# A minibinder at the surface of LolA

The surface covered by the binder combines β-strands, short helices and loops, with nonpolar side chains lying among charged and polar ones. It belongs to the cell envelope biogenesis protein LolA from Campylobacterales, and its partner is a helical minibinder of 89 residues.

Target sequence: MIKALFLTLFAINIFAQTIHFEESKYIDALDTSTKKTGYINFKEDSIETSYENSDEVLLFQEDTLFIKKKDETVEIDLNRDMPKKIYYTLLEAIYLDDISNLELYFEIEQKNDEVFLKPKSIVANYIKSINYKKNKKLEYLHINMLNNDRISIEQID

Starting binder: SEEEEEFEERIRRIARAFYRTFRENPGLAERLERRLSRNANTEYARVLLEMARAYRESGRLEALARVLRRFVSERVFDQLDMFLFLLRR

All structures and effects described here come from computation, not from experiment. Each mutant is made from the incumbent, the best design so far, and compared with it. Mutations are always in the binder.

1. L32F, R35Q and F85L alter two helices. In helix 2, L32 rests on target A29 and L30, while R35 forms salt bridges with target D28 and D31; in helix 5, F85 lies against target K84. With these mutations on the binder, predicted binding is far down, and the starting design stays. No reliable pose emerges. Loss of the arginine's charge is a plausible cause, but it cannot be separated from the other changes.

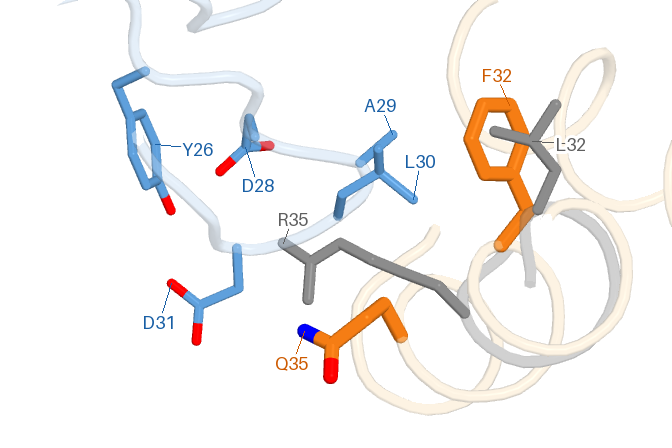
R35Q and L32F beside target Y26 and D28 to D31, with old side chains gray, new ones orange and target residues blue. In every panel, a dashed line is a polar contact in that particular model; a bond that most other predictions lack is treated as absent in the text.

2. R35M and L36R replace the same arginine and a leucine touching target A29, while M82W replaces a helix 5 methionine lying on target P83 and M145. Relative to the incumbent, predicted binding deteriorates. W82 reaches additionally to target Y87 and I151, but M35 keeps only target A29, and R36 finds no lasting partner. The lost salt bridges may outweigh the added packing.

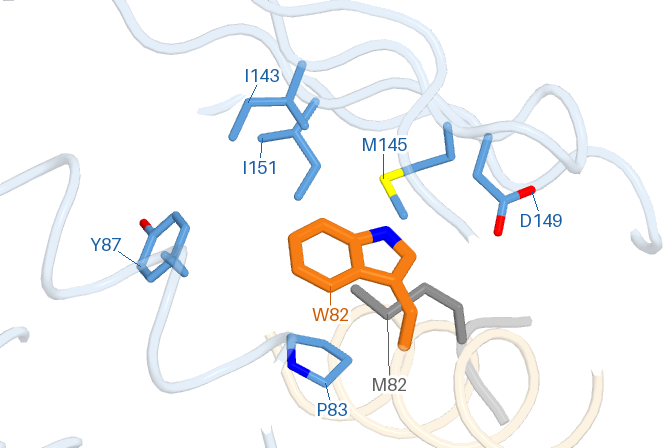
M82W among target P83, Y87, M145 and I151.

3. R31W removes a helix 2 arginine that touches target L30 and hydrogen-bonds to T32. With it come R75K, beside target N125, and M82L, beside target P83 and M145. This mutant is modelled as a far worse binder than the incumbent. Its placement is too uncertain for contacts to explain why.

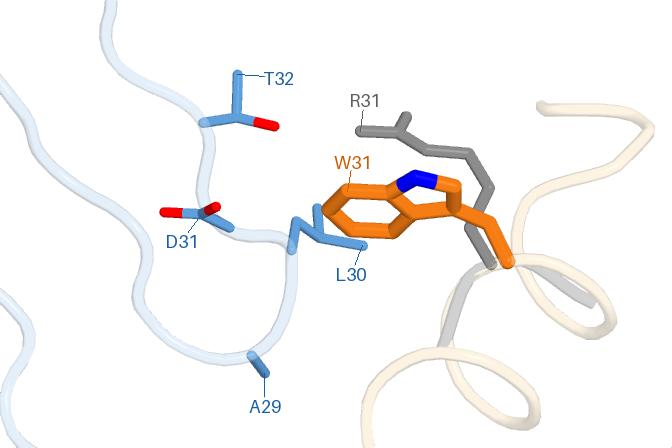
R31W near target L30 and T32, with the mutant laid onto the earlier design's pose.

4. L28V and L32V shorten two leucines on target L30, and R89E reverses the charge of the terminal residue, which pairs with target E56. The set produces predicted binding about equivalent to the incumbent's and is not kept. Both valines still reach target L30, whereas E89 only grazes the surface. The terminal salt bridge seems dispensable, although new contacts elsewhere may compensate.

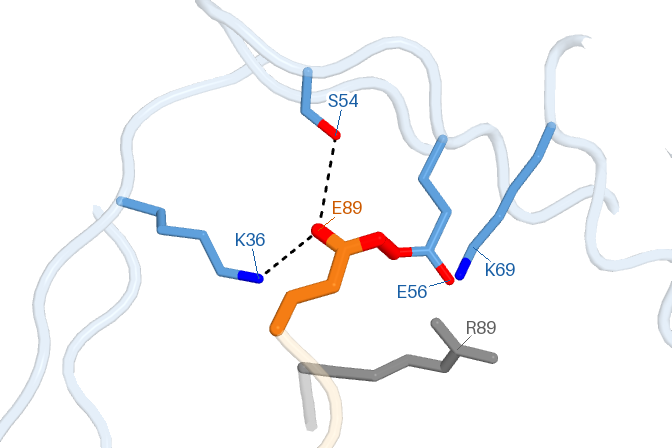
R89E near target K36, E56 and K69, with the old binder laid onto the new pose.

5. F85L, now alone, replaces the ring lying against target K84. Predicted affinity rises above the incumbent's, and the mutation is carried forward. L85 scarcely meets that lysine, but its neighbours rearrange: binder D78 gains target N125, M82 gains target Y126, and Q79 moves from target Y126 to L146. The smaller side chain may let helix 5 settle more comfortably. The first mutant's loss therefore probably involves its helix 2 changes.

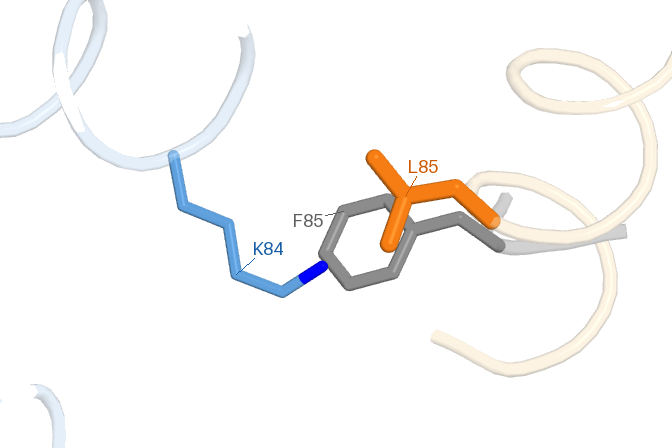
F85L beside target K84.

6. R31K exchanges one positive side chain for another where the incumbent touches target L30. With lysine on the binder, computed binding is down. K31 keeps that contact and hydrogen-bonds to target T32, so the local contacts do not explain the decline. Farther away, binder R89 approaches the like charge of target K25, which may contribute.

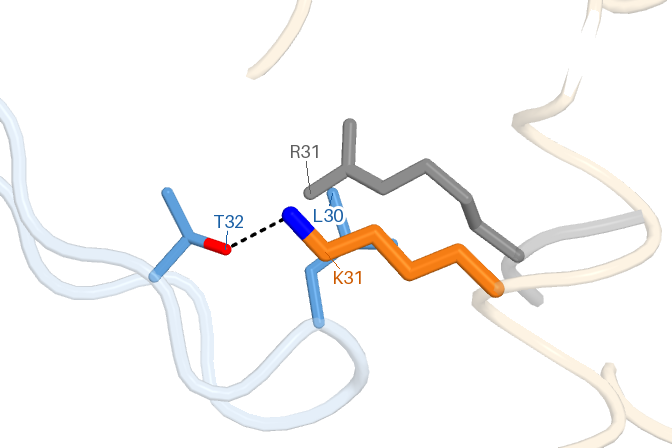
R31K beside target L30 and T32.

7. R75S, L86M and R89P change helix 5 and the tail. R75 leans on target N125, L86 meets target K25, D149 and I151, and R89 makes polar contacts with target E23, K25, K36 and Y51. Relative to the incumbent, predicted binding improves, and all three are adopted. S75 hydrogen-bonds to the backbone of target N125, M86 adds packing against target K25 and I27, and P89 makes only light contact. Flexible methionine may fit the strands more closely, though no single mutation can take the credit.

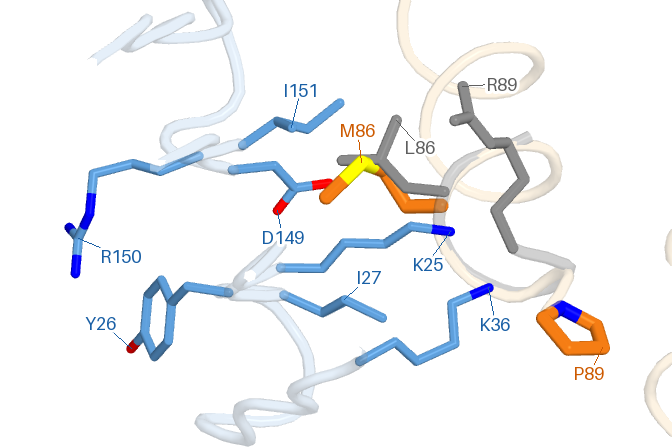
L86M and R89P with target K25, I27, K36, D149 and I151.

8. R31I changes the arginine on target L30, L48K puts a charge on helix 3 at the fringe of target A29, and F83W enlarges a helix 5 ring resting on target I27 and A29. The mutant is expected to be a far worse binder than the incumbent. It has no dependable bound arrangement, so crowding by tryptophan and a poorly solvated lysine remain conjectures.

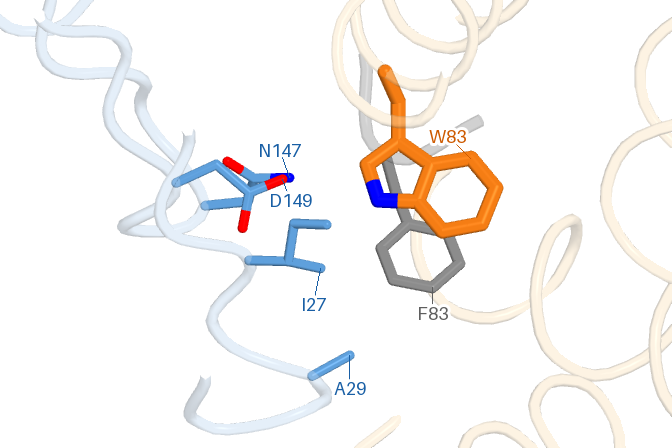
F83W near target I27, A29, N147 and D149.

9. Y44F removes the hydroxyl from a helix 3 tyrosine that hydrogen-bonds to target N147, while M51L and D81S alter residues with no regular target partner. Compared with the incumbent, they produce looser predicted binding. F44 still touches the asparagine but loses the hydrogen bond, and binder D78 and L87 let go of target N125 and I27, respectively. Any of these losses could matter.

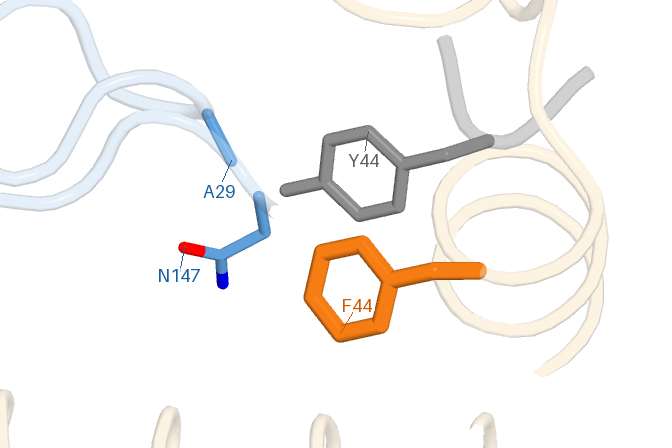
Y44F beside target A29 and N147.

10. D81S alone removes a helix 5 charge that has no persistent contact with LolA. Modelled affinity sinks below the incumbent's. The serine finds no partner either, and the contacts offer no explanation.

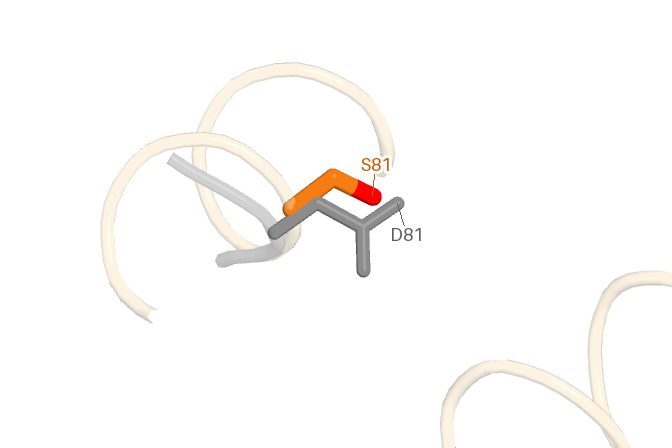
D81S on the binder, with no target residue near enough to be drawn.

11. R35L removes the arginine paired with target D28 and D31, L36D puts an acid in place of the leucine on target A29, and Y44P replaces the tyrosine on target N147. With these on the binder, predicted binding is sharply down, and no trustworthy pose is found. Trading positive for negative charge near two aspartates is probably unfavorable, and proline may also disrupt helix 3.

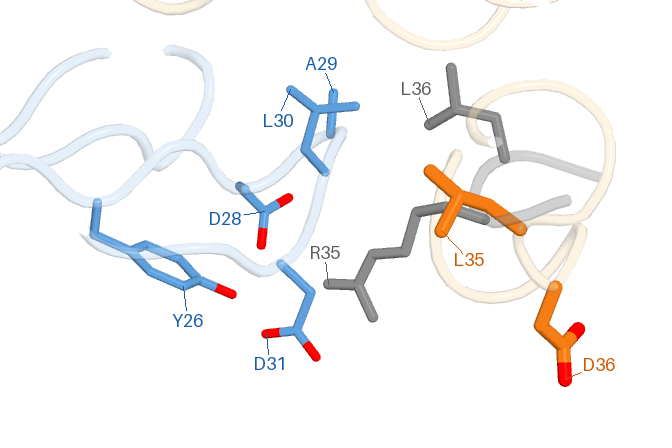
R35L and L36D near target D28, A29 and D31, with the mutant laid onto the earlier design's pose.

12. Y44L and S75D replace the hydrogen-bond partners of target N147 and N125, and M86I introduces a branched side chain over target K25, I27, D149 and I151. Relative to the incumbent, computed binding deteriorates greatly. D75 and I86 still touch the target, but L44 disengages and the binder shifts. Its R35 loses target D28, and its D81 approaches the target's own D81. The damage appears to spread well beyond the mutated sites.

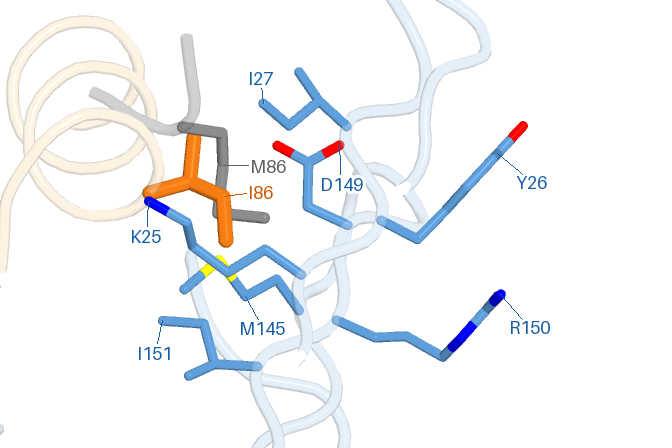
M86I among target K25, I27, M145, D149 and I151.

13. R13D and T21H in helix 1 accompany D81S; none of the old residues holds a steady contact with LolA. The mutant is predicted to be a better binder than the incumbent and replaces it. D13 forms a salt bridge with target R80, S81 hydrogen-bonds to target D81 and K84, and H21 remains unengaged. Since serine alone is unfavorable, its effect seems to depend on its companions. Perhaps the charge reversal draws this edge close enough for a short side chain to reach.

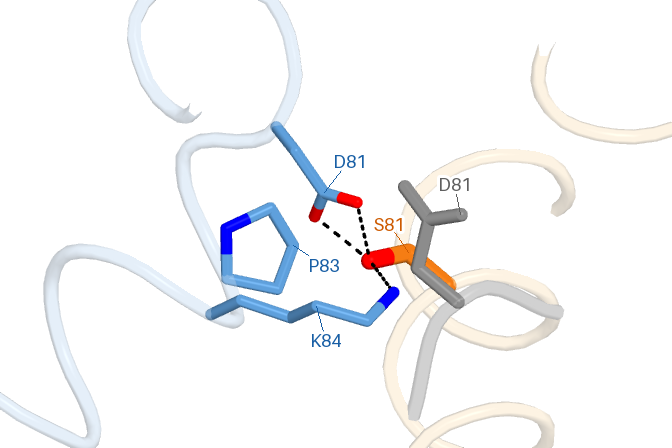
Binder D81S beside target D81, P83 and K84, with the old binder laid onto the new pose.

14. L87K replaces a helix 5 leucine that only brushes target I27 and L30. Compared with the incumbent, it produces much looser predicted binding. K87 lies against both nonpolar residues, while binder M86 loses target I27 and R88 loses its backbone hydrogen bond to target K25. The likely cost is that of taking a charge out of water with nothing to pair it with.

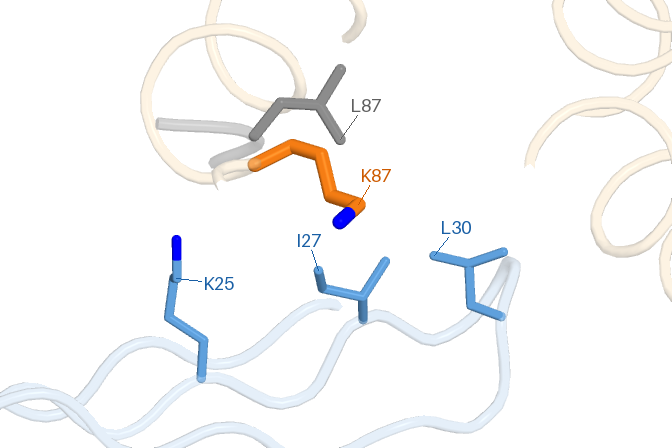
L87K near target K25, I27 and L30.

15. Y44F, at target N147, is combined with F71Y, in a loop without stable target contact, and R88H, at a tail arginine that pairs with target E56 and touches I67. Predicted affinity stays about level, and the incumbent remains. H88 hydrogen-bonds to the glutamate, F44 keeps its packing, and Y71 gains no partner. Neither the tyrosine hydroxyl at 44 nor the salt bridge at 88 appears essential.

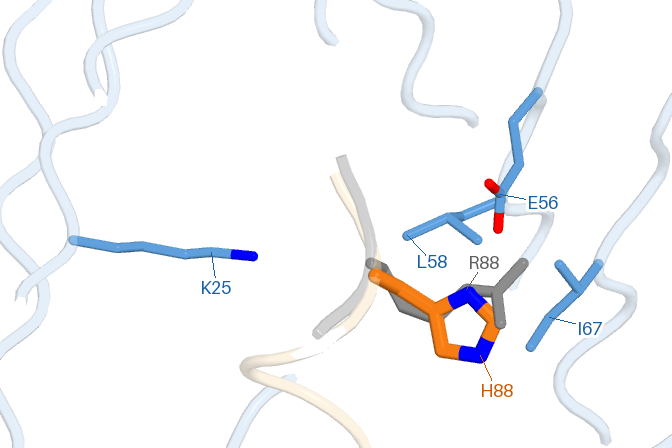
R88H with target K25, E56, L58 and I67.

16. R31Q alters the contact with target L30 and T32, M86K replaces the methionine spanning target I27, M145 and I151, and L87Y enlarges its lightly engaged neighbour. With these on the binder, modelled binding is far down. Q31 loses the hydrogen bond, and binder Y87 rests on target I27 and L30. K86 pairs with target E23 but gives up most of the methionine's packing, which a salt bridge probably cannot repay, though the mutation is not tested alone.

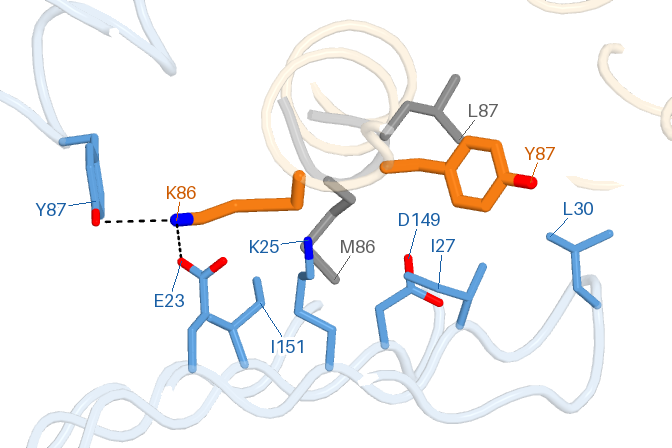
M86K and L87Y near target E23, K25, I27, L30, Y87 and I151.

17. R88V replaces the arginine on target E56 and I67 with a small nonpolar residue. Relative to the incumbent, predicted binding persists essentially unchanged, and the mutation is not adopted. V88 retains the backbone hydrogen bond to target K25 and lies against target L58 and I67. That packing may offset the lost salt bridge.

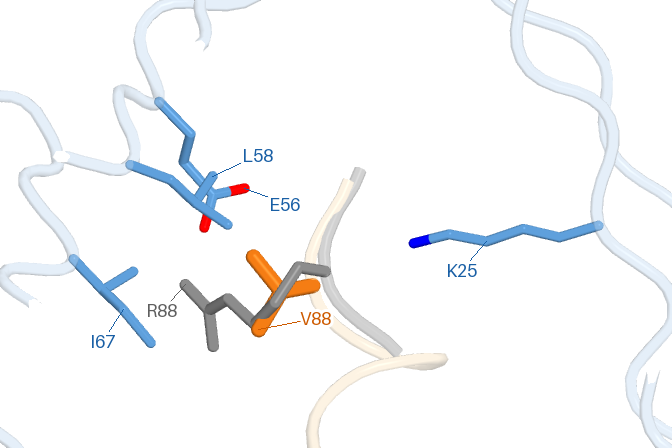
R88V with target K25, E56, L58 and I67.

The best design overall is mutant 13, which carries R13D, T21H, R75S, D81S, F85L, L86M and R89P. Its interface is modelled with confidence, and it is predicted to bind far better than the starting design.

Final binder: SEEEEEFEERIRDIARAFYRHFRENPGLAERLERRLSRNANTEYARVLLEMARAYRESGRLEALARVLRRFVSESVFDQLSMFLLMLRP

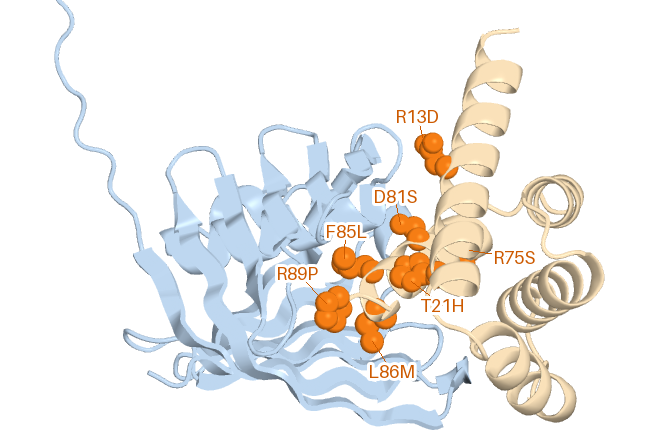
The final complex, with the target pale blue, the binder pale orange and side chains that differ from the start as orange spheres.

The predictions favor a nonpolar face on binder helix 5. M82, F83 and M86 cover target P83, Y126, M145, I27 and I151, with leucine preferred to phenylalanine at 85 and to lysine at 87. On helix 2 they favor aliphatic residues at 28 and 32 against target L30, arginine over lysine at 31, and R35 beside target D28 and D31. Every mutant lacking R35 fares worse, although each has other changes too.

At the edge, the favored design offers short polar side chains: an acid at 13 for target R80, serine at 75 for the backbone of target N125, and serine at 81, which is favored only alongside the helix 1 mutations. An aromatic ring at 44 maintains contact with target N147, while tail positions 88 and 89 accept varied chemistry. The predictions argue most clearly against lysine at 87 and, from combined mutations only, against charge at 36 or 86 and loss of the ring at 44.